# A minibinder on the helical face of a barstar domain

The surface covered by this 69-residue minibinder is an alanine-rich helix with a tryptophan near one end, bordered by charged residues on loops and a strand. It belongs to a barstar (barnase inhibitor) domain-containing protein from unclassified Betaproteobacteria. All structures and binding changes described here were predicted by computation, not observed.

Target sequence: MDTLGAMLSDPGRAGVYHLTREPWEVAAAAGAADLACFRIDIGRAHDKADFLDHIAKAMGFPQWFAGNRDALADCLKDLSWLPGKGWVVVLEKSKHFGAGHRAEFEQAMDLMAEIADFWRAQNRPFWTLVGGPEGWSPGFAPMPAEAGNA

Starting binder: MSEVELVARYFAGGVEKNGNYELDEVEKVLEAAAREVSMETLERGVERVKRKFPPEVRRRAEEILRRLR

Predicted complex (target, then binder):
């Protein structure tokens, strides 16, 4: 319970990873650690606009969100409407968009990594955890090892 | 933060998905928590947050807690 939460709370470890825990486990641990957690099912995102819309709706982006990369970055560097010590984005069912629109997905994940760097400089974790079907590799490292027995 | 508050946050986080609730995950969350804390602490934690949830989530949680006792 607390070892996953402790890992998620560490800004130094935060970044973009392959999801290796059940989404509910991540969400429960984030809750206990006072981190905002967003489970976003992108299994029906058919293009970039759908993908951005899924994120915007899940994370409660303001009405002025223009649905483009610069607007996404501006919102993700703000997050003032989302209370908590940090943020955990869980992308579920990512293969359809992630493989079918690979270049656009990789560009979005590069941005998410930049956002993690932005918040790390402010000592707040920002995680993006990419989930999909068994056997599919999103091309990211698995989530870091949790603190073991100490 | 107290162990009861940690359990309350753990439960609420685990069963919630972006403003909705995952009824099928209530059992998994409670079973995981029960391995880590006493039944008294678990019940107090759930009690602290249960009013946030629809009646069906509350009934399921109570059912699982009775089974775990």
């Amino acid at each position: 319970m607390d070892t996953l939460g402790a890992m998620l709370s560490d800004p130094g470890r935060a970044g973009v990873y392959h999801l290796t825990r059940e989404p509910w486990e991540v969400a429960a641990a984030a809750g206990a650690a006072d981190l905002a957690c967003f489970r976003i099912d992108i299994g029906r995102a058919h293009d970039k606009a759908d993908f951005l819309d899924h994120i915007a709706k899940a994370m409660g982006f303001p009405q002025w969100f223009a649905g483009n990369r610069d607007a996404l970055a501006d919102c993700l560097k703000d997050l003032s409407w989302l209370p908590g010590k940090g943020w955990v984005v869980v992308l579920e069912k990512s293969k359809h968009f992630g493989a079918g629109h690979r270049a656009e997905f990789e560009q979005a994940m590069d941005l998410m990594a930049e956002i993690a760097d932005f918040w790390r400089a402010q000592n707040r974790p920002f995680w993006t955890l990419v989930g999909g079907p068994e056997g599919w590799s999103p091309g990211f490292a698995p989530m870091p090892a949790e603190a073991g027995n100490a | 933060m107290s162990e009861v508050e940690l359990v309350a946050r753990y439960f609420a986080g685990g069963v919630e998905k972006n403003g909705n609730y995952e009824l099928d995950e209530v059992e998994k969350v409670l079973e995981a928590a029960a391995r880590e804390v006493s039944m008294e602490t678990l019940e107090r934690g759930v009690e602290r947050v249960k009013r946030k949830f629809p009646p069906e989530v509350r009934r399921r949680a109570e059912e699982i807690l009775r089974r775990l006792r």

Each trial altered the template, meaning the best design up to that point. Residues belong to the binder unless identified as the target's.

## The first two helices

Trial 1 combined Arg9→Asn, Gly13→Met and Glu25→Leu. Arg9 had formed a salt bridge with target Asp34, and Gly13 had grazed the target helix. Glu25 had lain against target Trp24 while pairing with target Arg39. Compared with the template, these changes produced much looser predicted binding. No reliable complex emerged, perhaps because charge pairs were lost and bulk was added where the helices met.

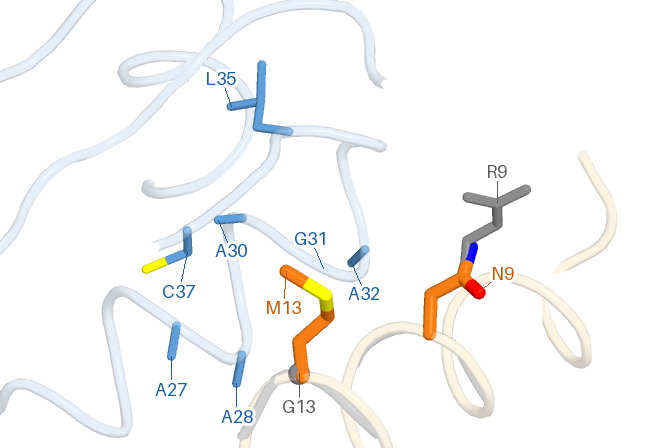
Gly13→Met and Arg9→Asn, overlaid on the template's pose near target Ala27, Ala28 and Gly31, with old side chains gray, new ones orange and target residues blue. Dashes in these pictures mark polar contacts in a single prediction; a bond that most other predictions lack is treated as absent in the text.

Trial 2 made Gly14→Trp and Glu25→Tyr. Gly14 had brushed target Trp24, Ala27 and Ala28, beside Glu25's salt bridge. Judged against the template, the pair conferred greatly diminished predicted binding. The binder's placement became uncertain; a glycine site may have left little room for an indole ring.

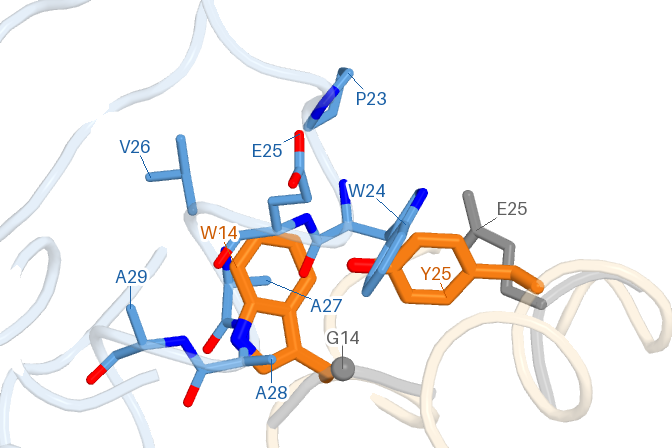
Glu25→Tyr and Gly14→Trp, overlaid on the template's pose near target Trp24, Ala27 and Ala28.

## The connecting loop and its flanking helices

Trial 3 introduced Lys17→Gly and Lys28→Ile. Lys17 had paired with target Glu92 while lying against the like-charged target Arg39, and Lys28 had rested on target Trp24. The variant's predicted binding was judged far worse than the template's. It could not be docked with confidence, possibly because glycine removed side-chain contacts and loosened the loop.

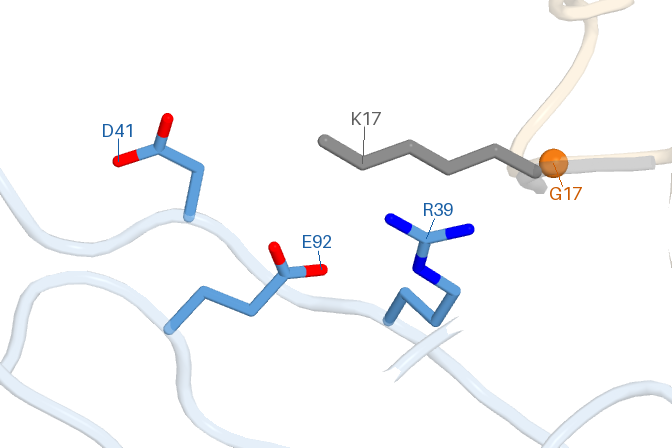
Lys17→Gly, overlaid on the template's pose near target Arg39 and Glu92.

In trial 4, Gly13→Tyr and Lys28→Met replaced residues near target Ala27, Ala28 and Gly31 and against target Trp24, respectively. When introduced, they severely impaired predicted binding. No dependable arrangement was found, and crowding by the tyrosine was a plausible cause.

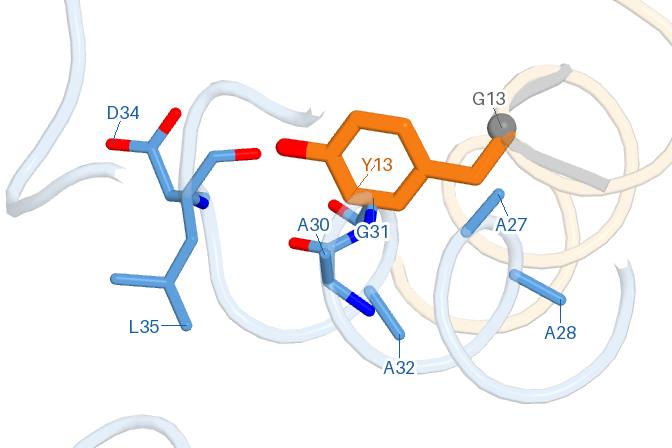
Gly13→Tyr, overlaid on the template's pose near target Ala27, Ala28 and Gly31.

Trial 5 combined Leu6→Trp, Lys17→Glu and Glu25→Phe. Leu6 had only skimmed target Ala32, whereas Lys17 and Glu25 had held salt bridges. The changes produced looser predicted binding than the template. Trp6 met target Asp2 and Ala32, and Phe25 lay against target Trp24 and Arg39. Tyr10 gained target Ala29, although it and Glu36 lost target Met1. The added packing probably could not offset the broken salt bridges and Glu17's proximity to the like-charged target Glu92.

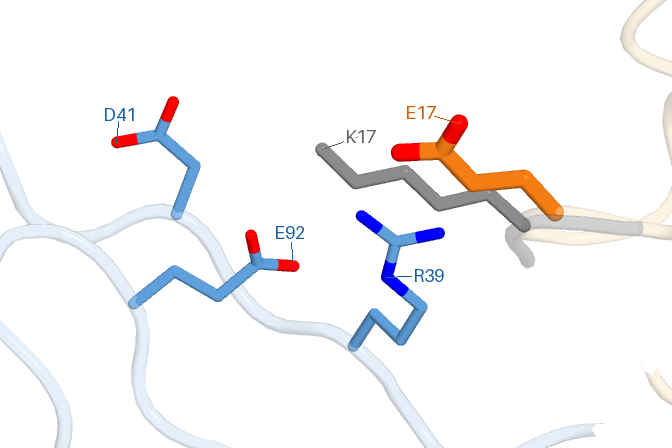
Lys17→Glu near target Arg39, Asp41 and Glu92.

Trial 6 made Leu6→Asn and Gly13→Pro, both at light contacts with the target helix, and Ala32→Phe, where alanine had sat against target Trp24. Together they conferred sharply diminished modelled binding. The docking was unreliable. Proline may have distorted the first helix, or phenylalanine may have crowded the tryptophan.

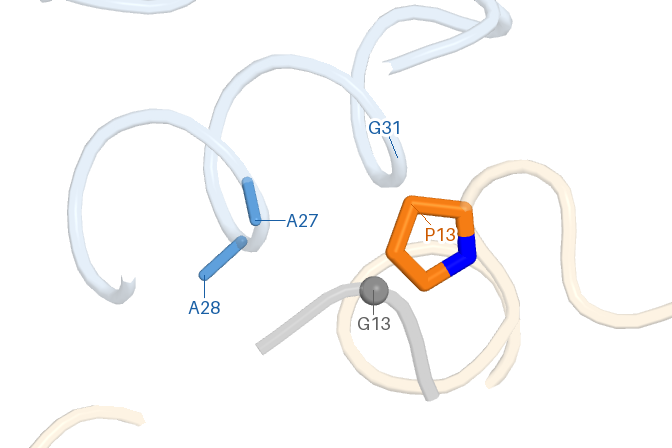
Gly13→Pro near target Ala27, Ala28 and Gly31.

Trial 7 introduced Lys17→Leu, Asn18→Gly and Lys28→Glu. Asn18 had hydrogen-bonded to the backbone of target Arg39, while the lysines had contacted target Arg39, Glu92 and Trp24. Predicted binding was judged far worse. The complex was poorly defined, perhaps because the loop had lost its polar anchors.

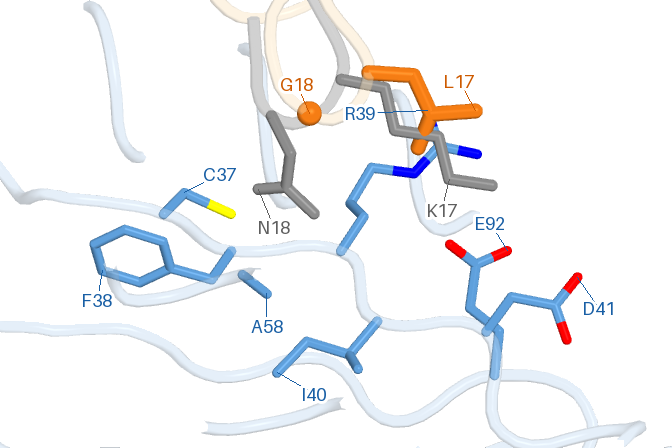
Lys17→Leu and Asn18→Gly near target Phe38, Arg39 and Glu92.

Trial 8 combined Arg9→Lys, Gly14→Thr and Lys28→Leu, altering the partner of target Asp34 and two neighbors of target Trp24. The changes greatly impaired predicted binding. No convincing placement remained. Lysine preserved the charge at position 9, but threonine's branched side chain may have been awkward so near the target.

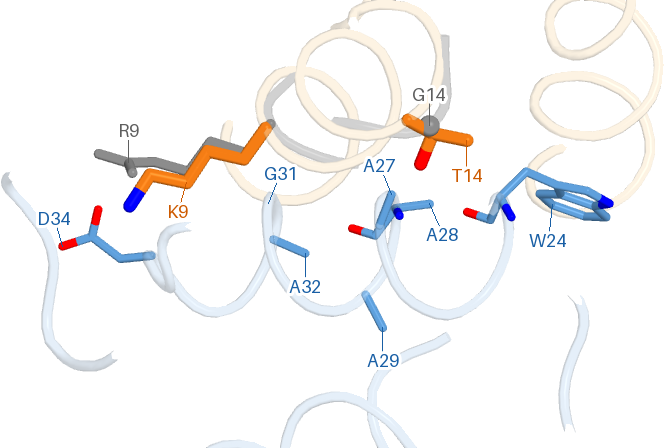
Arg9→Lys and Gly14→Thr, overlaid on the template's pose near target Trp24, Ala28 and Asp34.

## The rim and the helical contact

Trial 9 made Leu6→Arg and Met39→Arg. Leu6 had grazed target Ala32, and Met39, in the third helix, had no persistent target contact. Compared with the template, the pair produced tighter predicted binding, and the variant became the new template. Arg6 settled against target Ala32 and Tyr10 gained target Ala29, while the binder's Arg39 still made no lasting contact. Arginine's long side chain may have suited this rim, although the changes were not tested separately.

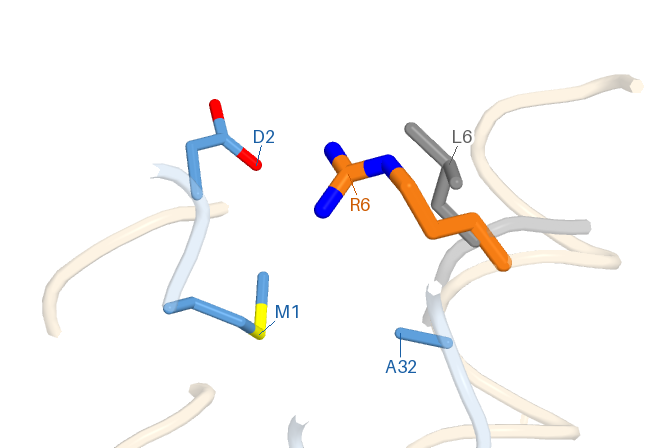
Leu6→Arg near target Met1, Asp2 and Ala32.

Trial 10 introduced Gly14→Lys, Val29→Ile and Ala32→Ser, all at positions bordering target Trp24. Judged against the new template, they conferred much weaker predicted binding. The binder had no well-defined position, suggesting that the tryptophan's surroundings tolerated added bulk or polarity poorly.

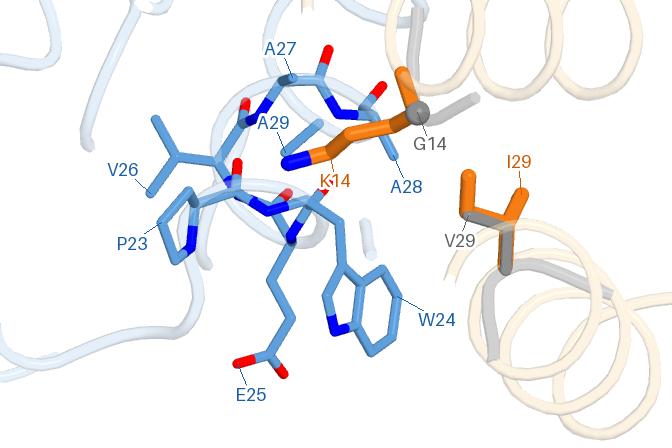
Gly14→Lys and Val29→Ile, overlaid on the template's pose near target Trp24, Ala27 and Ala28.

Trial 11 paired Glu25→Lys with Val37→Pro. Glu25 had touched target Trp24 and Arg39, whereas Val37 lay in a loop without steady target contact. The variant's computed binding was judged far worse. Lys25 still lay against the tryptophan, but the salt bridge was gone. Charge reversal was the likely cause, though proline might also have disturbed the fold.

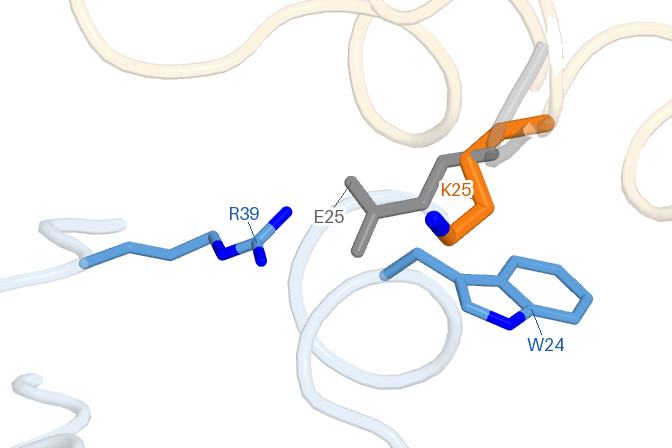
Glu25→Lys near target Trp24 and Arg39.

Trial 12 combined Arg6→Leu, Arg9→Lys and Ile64→Val. Arg6 had rested on target Ala32, Arg9 had contacted target Gly31 and Asp34, and Ile64 had no regular target partner. These changes impaired predicted binding. Leu6 again only skimmed the alanine, and Lys9 kept the salt bridge but lost the glycine contact. The arginines therefore seemed useful for packing, though a contribution from Val64 could not be excluded.

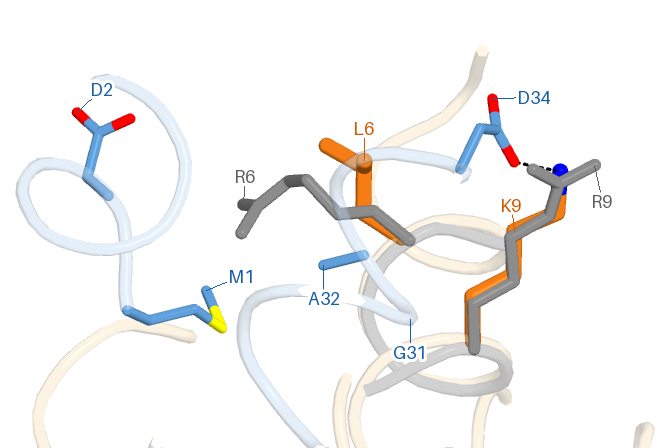
Arg9→Lys and Arg6→Leu near target Gly31, Ala32 and Asp34.

Trial 13 made Arg9→Lys, Gly13→Ala and Val29→Ile, at sites touching target Gly31 and Asp34, Ala27 and Ala28, and Trp24, respectively. They produced far looser predicted binding. Lys9 retained the salt bridge, Ala13 lightly touched the target helix and Ile29 still met the tryptophan, but Lys9 lost target Gly31 and Tyr10 lost target Ala29. These small shifts did not readily explain so large a decline.

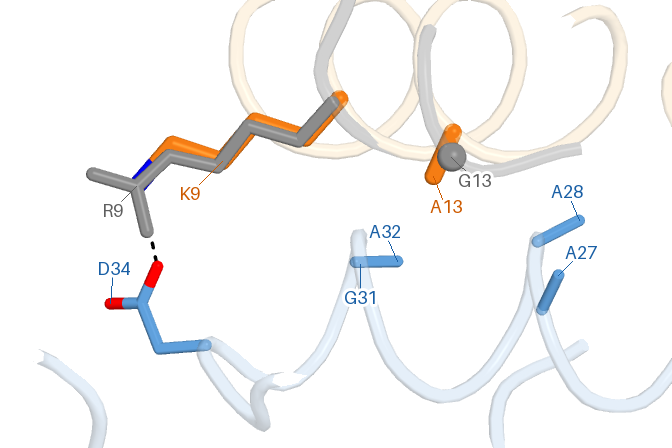
Arg9→Lys and Gly13→Ala near target Ala28, Gly31 and Asp34.

Trial 14 introduced Arg9→Met, Tyr10→His and Gly13→Phe. Tyr10 had covered target Met1, Ala28, Ala29 and Ala32, flanked by Arg9's salt bridge and Gly13's light contact. The set conferred greatly diminished predicted binding. No trustworthy complex was obtained, plausibly because charge, packing and clearance all changed along one helix.

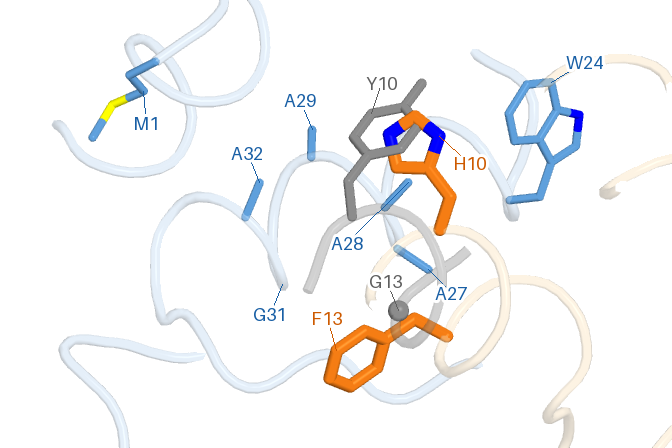
Tyr10→His and Gly13→Phe near target Met1, Ala28, Ala29 and Ala32.

Trial 15 combined Arg9→Ala, Glu25→Leu and Lys28→Asp, replacing the partners of target Asp34 and Arg39 and a lysine lying on target Trp24. Predicted binding was judged worse. Leu25 and Asp28 both still met the tryptophan, but Ala9 merely brushed the target helix and Arg6 lost target Ala32. The missing salt bridges probably contributed.

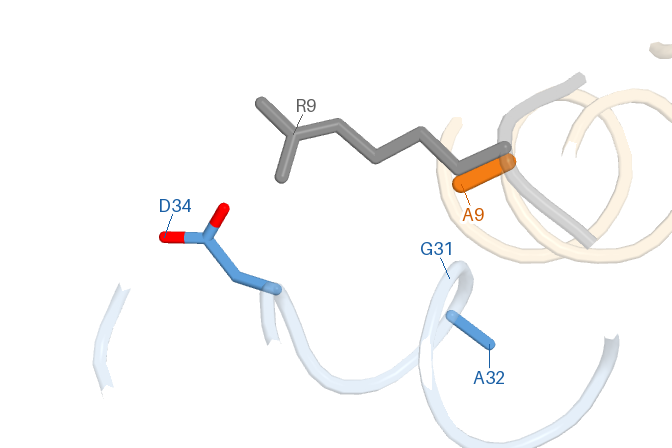
Arg9→Ala near target Gly31, Ala32 and Asp34.

## The charged edges

Trial 16 made Lys17→His, Glu22→Asp and Glu36→Arg. Lys17 had lain against target Arg39 and paired with target Glu92, Glu22 had no stable target contact, and Glu36 had grazed target Met1. When introduced, the changes improved predicted binding, and this variant became the template. His17 stayed against target Arg39 without the like-charge conflict, though the Glu92 pairing was lost. Arg36 formed a salt bridge with target Asp2, and Asp22 remained without a partner. Better charge matching at either edge could have explained the gain.

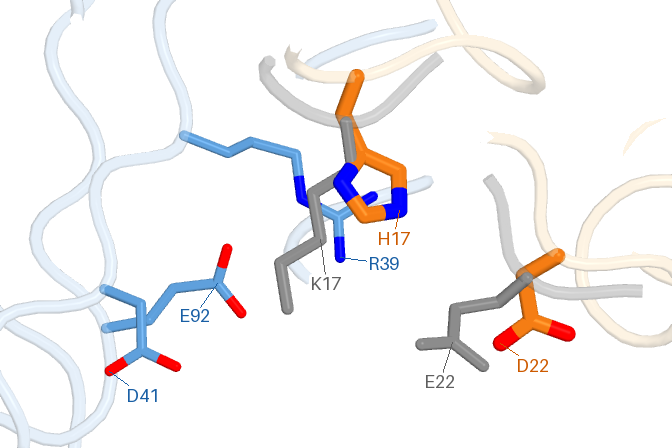
Lys17→His and Glu22→Asp near target Arg39, Asp41 and Glu92.

Trial 17 introduced Tyr10→Arg and Arg36→Phe. Tyr10 had covered target Ala28, Ala29 and Ala32, while Arg36 had paired with target Asp2. Compared with the template, the changes produced far looser predicted binding. Arg10 took over the salt bridge and kept target Ala28 and Ala32 but lost Ala29, and Phe36 lay against target Asp2. The exchange apparently mismatched both sites, putting a charge on a nonpolar patch and a nonpolar ring beside an acid.

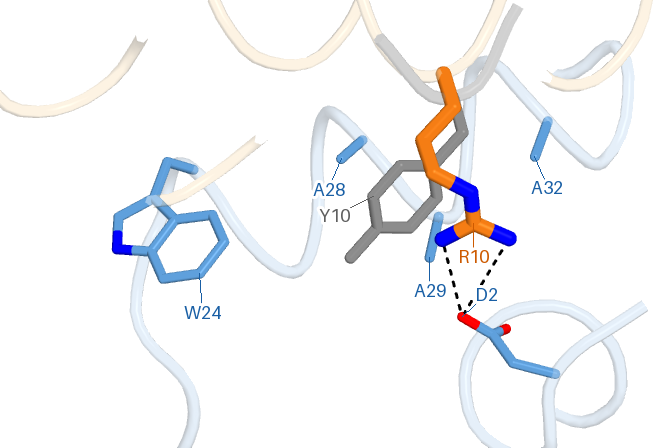
Tyr10→Arg near target Asp2, Ala28, Ala29 and Ala32.

## The whole interface

The best design came from trial 16 and carried Leu6→Arg, Lys17→His, Glu22→Asp, Glu36→Arg and Met39→Arg. Its modelled interface was well defined, and its predicted binding was far better than the starting binder's.

Final binder: MSEVERVARYFAGGVEHNGNYDLDEVEKVLEAAARRVSRETLERGVERVKRKFPPEVRRRAEEILRRLR

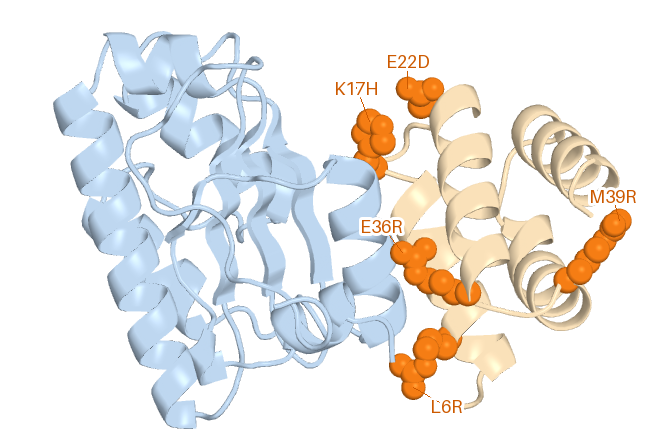
The final complex, with the target pale blue, the binder pale orange and side chains that differ from the start shown as orange spheres.

Because changes always came in groups, preferences at single positions remained inferences. The predictions favored a close-fitting center, with the aromatic Tyr10 over the target's alanines and glycine at positions 13 and 14. Target Trp24 was best surrounded by the compact Val29 and Ala32 and the long side chains of Glu25 and Lys28.

At the edges, they favored Arg6 against target Ala32, Arg9 opposite target Asp34 and Arg36 opposite target Asp2. Target Arg39 was best met by the acidic Glu25, a largely neutral His17 and Asn18's hydrogen bond to its backbone. The predictions argued against enlarging the helical glycines, reversing the charge at position 25, or trading the remaining salt bridges for nonpolar contact.